# Designing a minibinder against a Knr4/Smi1-like domain

A tyrosine sat in a loop of the target, beside an arginine and near a patch of acidic side chains. This surface, on a Knr4/Smi1-like domain-containing protein from Chitinophagaceae, was the site for a helical minibinder of 69 residues. All structures and effects on binding described here were computed, not measured.

Target sequence: MLTIEEFAQNFGGKPVPGSLAKLVDFQNETEFGSYCKGFGLVYDDKSGLEHGWSMNPDFLEKLMPFARATAGGSFYALWQYEDGIAPDEFPVVLFGDEGGEFVVAENIQAFLRLLTLDTEPMTYRHASYYRDEDDESTEYSGEFRNWLKKNFNLDAIDDENIVLAPAIEKYQRRFDDWIGRYLGKNK

Starting binder: DDDDDEEEVLPYLKYHKQLRKAMRANGIAESSLSRFFRRVKDQPNAAEKARQYLEQILRYPDRFRERFQ

This is the structural model for those sequences.
Amino acid sequence: MLTIEEFAQNFGGKPVPGSLAKLVDFQNETEFGSYCKGFGLVYDDKSGLEHGWSMNPDFLEKLMPFARATAGGSFYALWQYEDGIAPDEFPVVLFGDEGGEFVVAENIQAFLRLLTLDTEPMTYRHASYYRDEDDESTEYSGEFRNWLKKNFNLDAIDDENIVLAPAIEKYQRRFDDWIGRYLGKNK
Amino acid sequence: DDDDDEEEVLPYLKYHKQLRKAMRANGIAESSLSRFFRRVKDQPNAAEKARQYLEQILRYPDRFRERFQ
């Protein structure tokens, strides 16, 4: 089980986003079950960012990894693109274990809707939440959709672009400009 | 035809997903999958390569697994 105290360590003294705190409780109620393929809230020590992207403290302090995105080791992080962002309003970024870094949600509630697709993201040219016809639903995906409706009055989606397109439009250029400071020759 | 990467994207996603499922079913470790697909994504005809690898693992799974020993 992931305690809220362990999870809070991801945020370096910033408040835990309220929507993610509620998701910790939901996740713990499923015990060892799954509600989104490959996904789980975790404690993250930033080693993936350090090894795959940059050791620069200025880079690392602006990203708060908080969840496994795939069984292969892709992960999600919150991005502090400026000071004073309300806890639930951080955009969410996917960092691919196969390479690539992509804004996937404009805020945490939009991100929760993305999880209702119940599939692991793929990173090829862009992030994609592609499902095959024969993909099986996770054990608790139905409970997750009900929880989302009950606690946030949000519906599941069947089209990733309901979440991805607004996030990309709002943040992708700014994110690419920002992360590029740390990925090139001057890492 | 002067196709670009967007016309290749949907076929790649389809074959990648099917290939990853087949590789997992054959006991290939996730770290090996990640390294393998980093290479496949880098190729100019990635969708066709993924399709070819999928055909290989479906027809000759023992032979395919030897790559990952």

In the starting model, the binder's first helix lay along target M122, Y124 and Y130, its second faced target D97 and E98, and its third reached target Y124. Every mutation below was made in the binder, on the best design so far.

## Round 1: E8R and H16N

For this binder, E8R with H16N was predicted to hinder binding. Binder E8 had only grazed target Y124, while H16 had rested against target M122. The variant had no reliable pose. The smaller asparagine may have covered the methionine poorly, but the charge reversal could also have contributed.

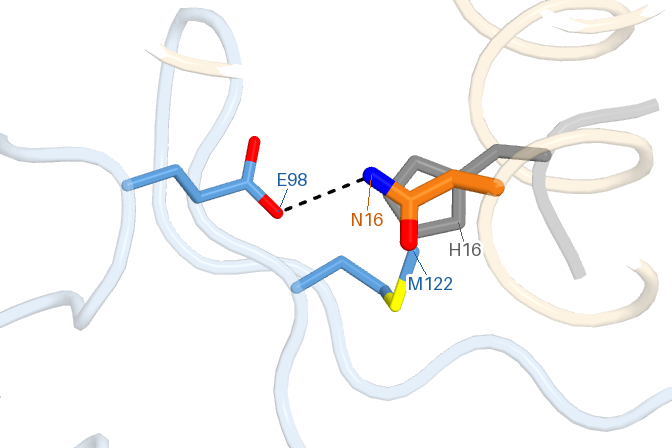
H16N near target E98 and M122, with the old side chain gray, the new one orange and target residues blue. Only one of the repeated predictions is pictured each time, with dashes for its possible hydrogen bonds; the description keeps to bonds found in a majority of the models.

## Round 2: E8Q and Q18R

With E8Q and Q18R, predicted association was favored over the best design so far, and both mutations were carried forward. Binder Q8 brushed target Y124 much as the glutamate had. Q18 had scarcely reached target D132, but R18 formed a salt bridge with it, while binder K17 and K21 lost their contacts there. Arginine's reach and positive charge plausibly suited this acidic loop, although removing the charge at position 8 may also have helped.

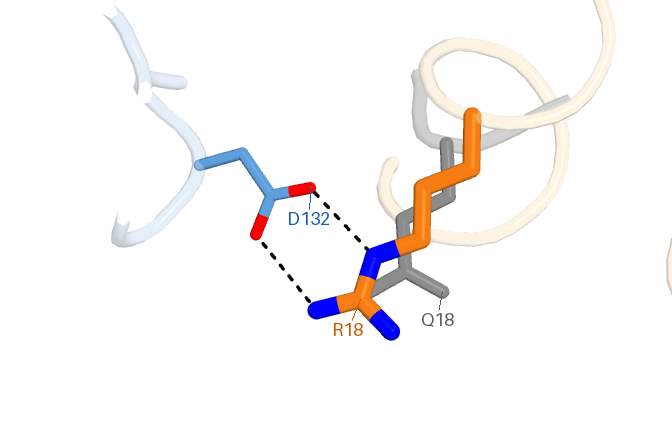
Q18R beside target D132.

## Round 3: V9Y and L10P

Predicted affinity fell sharply with V9Y and L10P. Binder V9 had packed against target Y124 and R125, and L10 against target Y130. The variant could not be placed with confidence. Proline lacks the backbone NH that a helix uses for hydrogen bonding, and tyrosine may have been a poor fit for the valine's space.

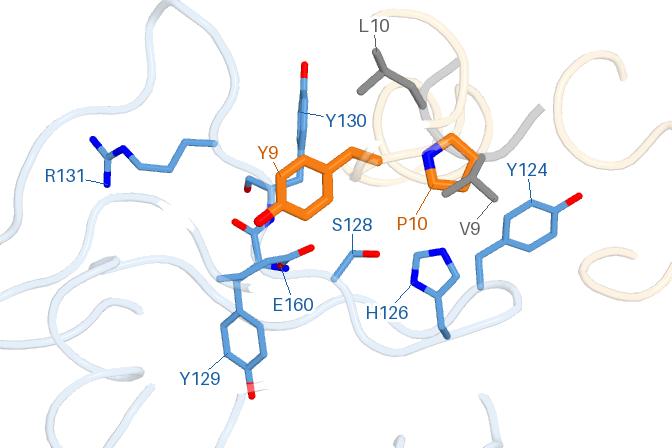
V9Y and L10P laid onto the earlier pose, near target Y124, H126, S128 and Y130.

## Round 4: V9I and L10N

Against the best design so far, the V9I and L10N variant ranked far lower for predicted binding. The contacts shifted: I9 left target Y124 and R125 and merely skimmed Y130, while N10 moved from Y130 to Y124. Binder A46 lost target Y124, and S34 lost a hydrogen bond to the backbone of target G72. The exchange suggested a displaced helix, perhaps because polar asparagine could not replace leucine's hydrophobic packing.

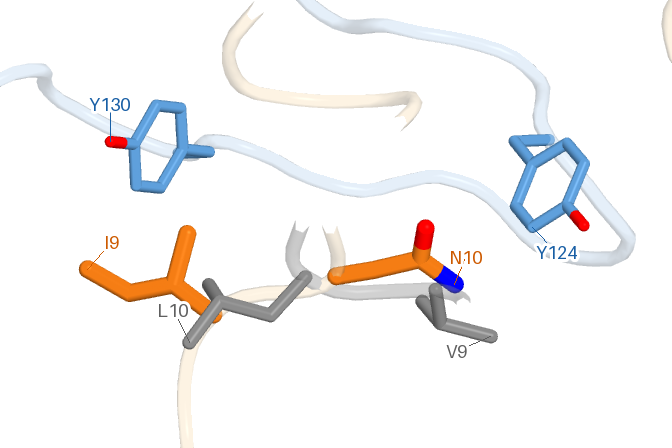
V9I and L10N near target Y124 and Y130, with the old binder laid onto the new pose.

## Round 5: S34R and K41R

The binder with S34R and K41R was predicted to underperform the best design so far by a wide margin. Binder S34 had hydrogen-bonded to target D97 and the G72 backbone, and K41 to the backbone of target E98, G99 and T123. No dependable pose remained. These close polar contacts may have left little room for arginine, despite the acidic surroundings.

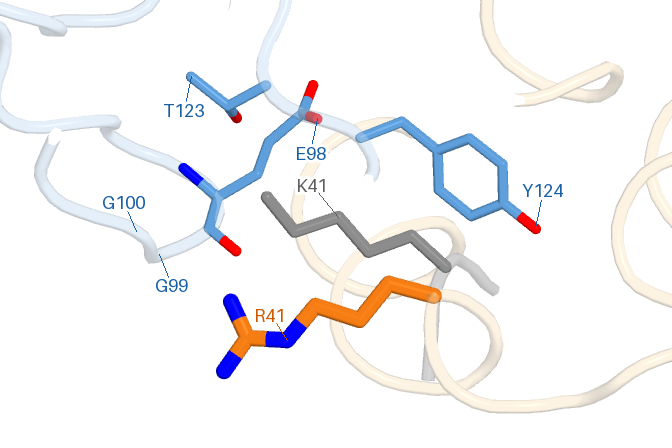
K41R laid onto the earlier pose, among target E98, G99, T123 and Y124.

## Round 6: V9S and Y12V

The computed effect of V9S with Y12V was strongly unfavorable. Binder V9 and Y12, a helical turn apart, had both packed on target Y124. Shrinking them together probably removed much of the cover for that ring, and the variant's position was uncertain.

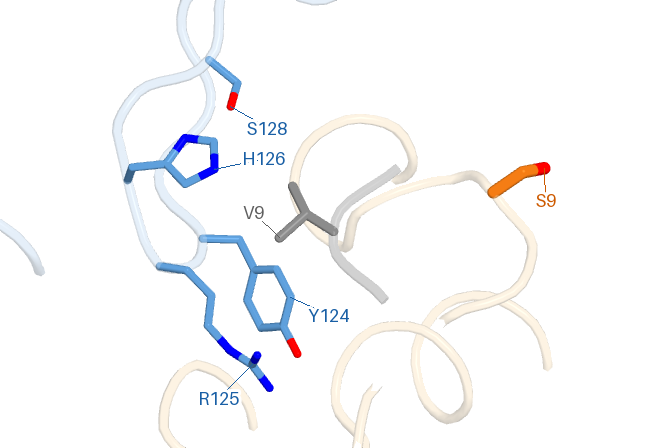
V9S laid onto the earlier pose, near target Y124, R125, H126 and S128.

## Round 7: Y12W and L13I

Y12W with L13I was predicted to hinder binding severely. Binder Y12 had met target Y124, and L13 had nestled among target M122, S128 and Y130. Both replacements were hydrophobic, yet no convincing pose emerged. Shape may have mattered, since tryptophan is larger than tyrosine and isoleucine branches closer to the backbone than leucine.

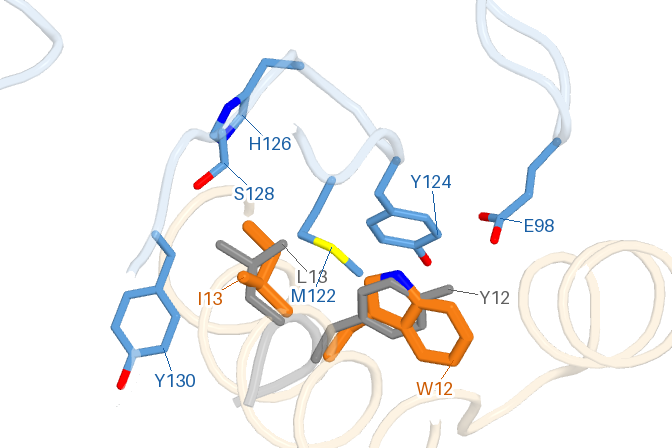
L13I and Y12W near target M122, Y124, S128 and Y130.

## Round 8: E6S and R38H

For the binder carrying E6S and R38H, modelled association was disfavored. Binder E6 had hydrogen-bonded to target H126, whereas the shorter serine made no lasting contact. H38 still packed on target E98, but its backbone hydrogen bond moved from D97 to E98. Binder H16 gained packing on target E98, and V9 lost target R125. The missing H126 bond or the loss of positive charge near the acidic pair could have explained the decline.

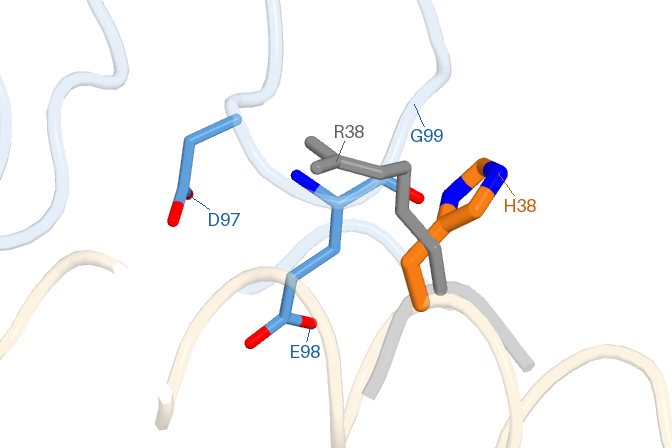
R38H beside target D97, E98 and G99.

## Round 9: Y12F and A46K

Predicted affinity dropped steeply with Y12F and A46K. Binder Y12 and A46 had approached target Y124 from different helices, and the variant had no well-defined pose. Phenylalanine removed only a hydroxyl, whereas lysine put a long, charged chain where a methyl group had fitted. Crowding at position 46 was plausible but was not tested alone.

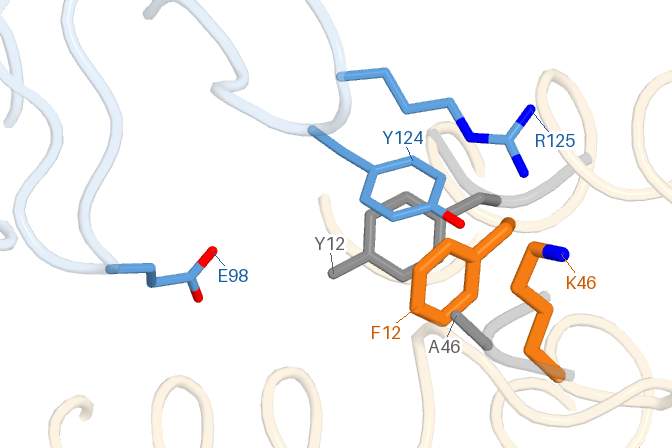
A46K and Y12F near target E98, Y124 and R125.

## Round 10: L10F and F37D

The L10F and F37D variant ranked far below the best design so far for predicted binding. Binder L10 had lain against target Y130, and F37 against target E98. No trustworthy pose was found. Aspartate probably set like charges together at E98, and the bulkier ring at position 10 may have added strain.

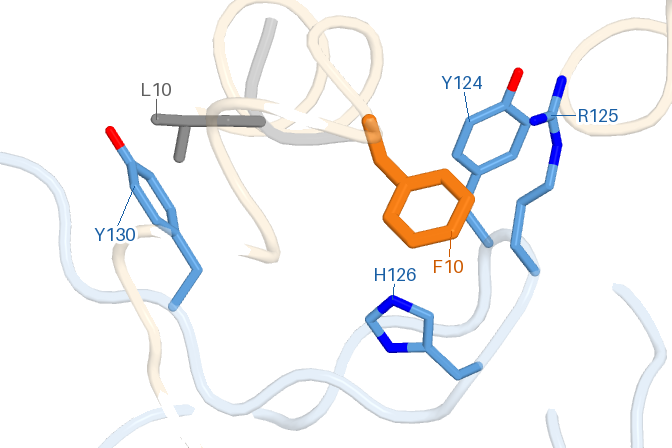
L10F laid onto the earlier pose, near target Y124, R125, H126 and Y130.

## Round 11: R18L and R20N

The binder with R18L and R20N was expected to fall well short of the best design so far. Binder R18 had formed a salt bridge with target D132, and R20 with target D97 and E98. Neutral replacements could not supply those charge pairs, which likely explained the lack of a settled pose.

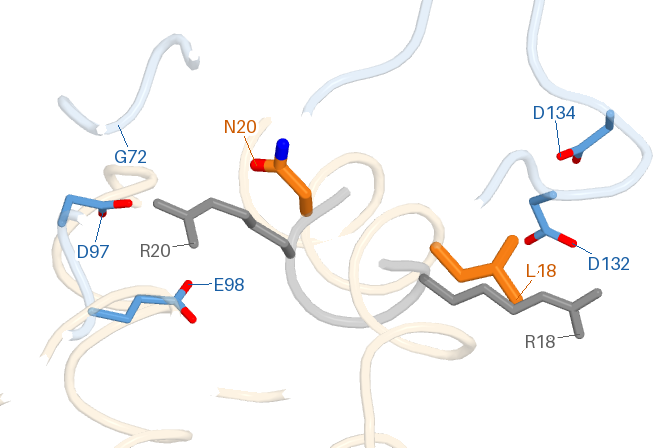
R20N and R18L laid onto the earlier pose, near target D97, E98, D132 and D134.

## Round 12: K17L and E30I

The computed effect of K17L with E30I was highly unfavorable. Binder K17 had packed on target M122 and Y130, hydrogen-bonded to T119 and the Y130 backbone, and paired with D135. Binder E30 had rested on target A71 and G72. The variant's placement was unreliable, perhaps because leucine could mimic lysine's hydrocarbon stem but not its charged tip.

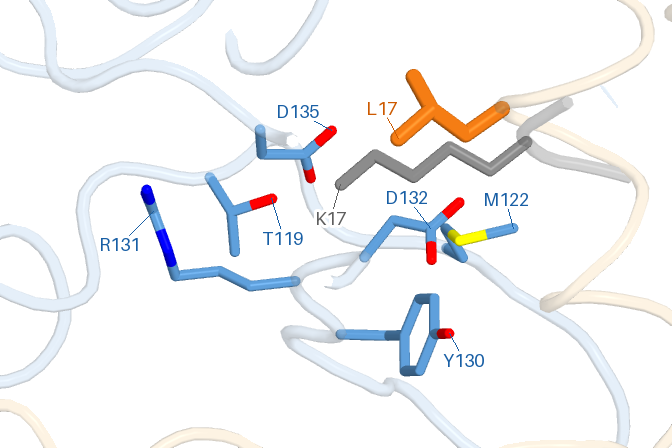
K17L laid onto the earlier pose, among target T119, M122, Y130 and D135.

## Round 13: D5E and K14L

D5E with K14L was predicted to weaken binding. Binder E5 kept the aspartate's packing and salt bridge with target R125. K14 had only skirted target Y130, and L14 made similarly faint contact with Y130 and D132. Elsewhere, binder H16, R20 and K21 lost polar links to target E98, D97 and D134, respectively. The cost may therefore have come from a small shift of the helix or its reduced positive charge.

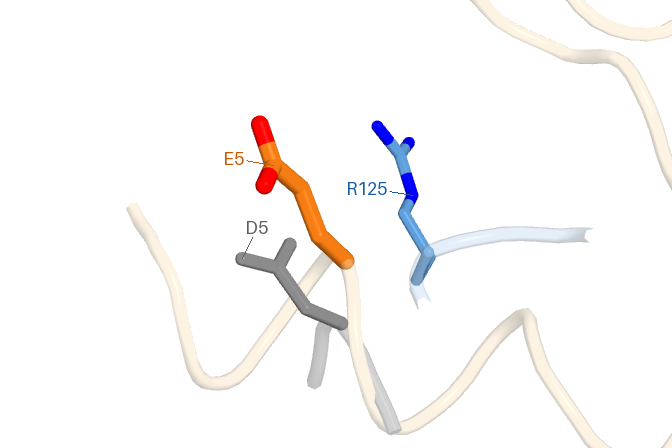
D5E beside target R125.

## Round 14: Y12W and R38H

With Y12W and R38H, predicted association was heavily disfavored. Binder Y12 had packed on target Y124, and R38 had engaged target D97 and E98. The variant gave no credible pose. R38H had retained one in round 8, whereas both variants containing Y12W lacked one, which cast suspicion on the tryptophan.

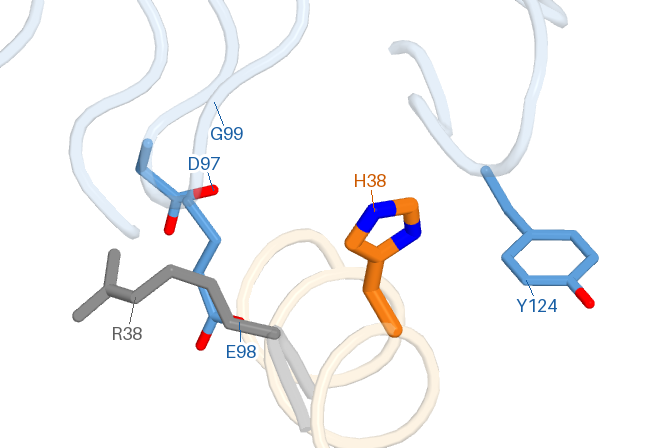
R38H near target D97, E98, G99 and Y124.

## Round 15: H16F and K41R

Predicted affinity decreased with H16F and K41R. Binder F16 still packed on target M122 but could not make the histidine's hydrogen bond to E98. R41 kept backbone bonds to target E98 and T123 but lost the G99 bond, the further T123 bond and the packing on E98. Binder K14 and R18 gained packing on target Y130 and D132, while V9 lost target Y124 and R125, and R20 lost target D97. The new packing apparently did not offset these losses.

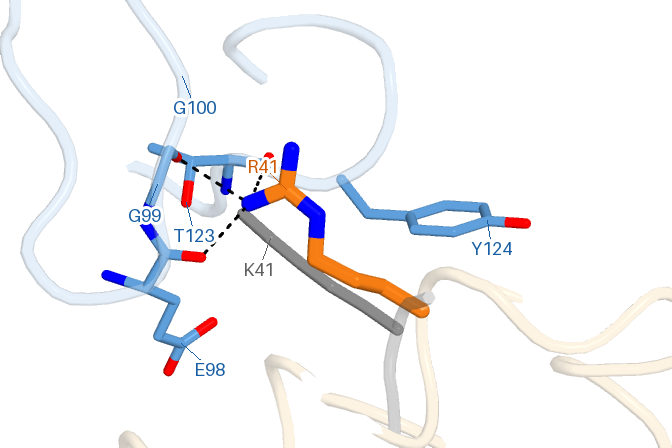
K41R among target E98, G99, T123 and Y124.

## Round 16: L33A and D42H

Against the best design so far, the L33A and D42H variant ranked higher for predicted binding, and both mutations were kept. Neither position, both in the second helix, touched the target steadily before or after. Binder K14 gained packing on target Y130, while V9, K21 and R24 lost contacts with target R125, D134 and E120, respectively. The contacts did not explain the gain. Altered helix packing or reduced negative charge might have acted indirectly.

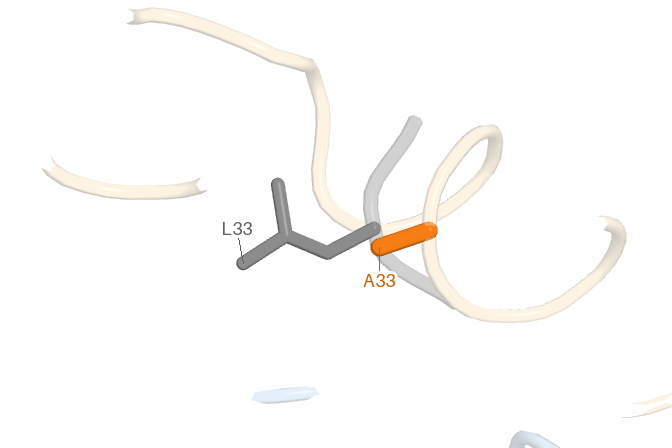
L33A, with no target residue close enough to be drawn.

## Round 17: R18N and S34Y

The binder with R18N and S34Y was predicted to trail the best design so far badly. Binder R18 had packed and formed a salt bridge with target D132, while S34 had hydrogen-bonded to target D97. No secure pose resulted. Asparagine removed the charge, and tyrosine, like arginine in round 5, may have been too large for position 34.

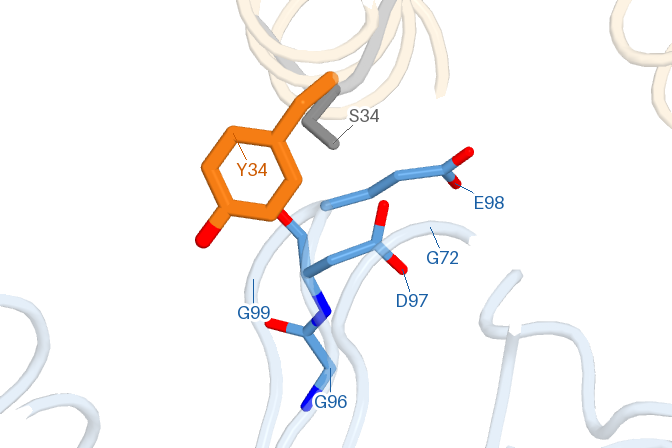
S34Y laid onto the earlier pose, near target G72, D97, E98 and G99.

## The final design

The best design overall came from round 16 and carried E8Q, Q18R, L33A and D42H. It ranked far above the start for predicted binding, with a confidently modelled interface.

Final binder: DDDDDEEQVLPYLKYHKRLRKAMRANGIAESSASRFFRRVKHQPNAAEKARQYLEQILRYPDRFRERFQ

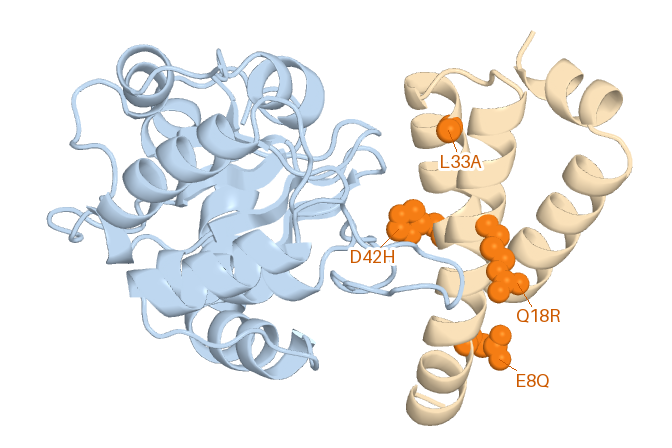
The final complex, with the target pale blue, the binder pale orange and side chains that differ from the start as orange spheres.

## What the target wants from a binder

Because mutations came in pairs, preferences at single positions remained inferences. The predictions favored closely fitted packing: binder V9, Y12 and a small A46 around target Y124, L10 and L13 against target Y130, and L13 and H16 against target M122.

Around this packing, they favored complementary charge: binder K17 at target D135, R18 at D132, R20 and R38 at D97 and E98, and an acidic residue at position 5 facing target R125. Lysine at binder position 41 suited the backbone of target E98 and T123, a small hydrogen-bonding residue at 34 suited target D97, and an uncharged ring at 37 suited target E98.

The predictions argued against neutralizing the basic contacts, placing an acid beside target E98, adding bulk at binder positions 34 or 46, and putting proline at position 10. Even conservative replacements among the packing residues accompanied large predicted losses, whereas the gains came from changes at the edge of the interface or outside it.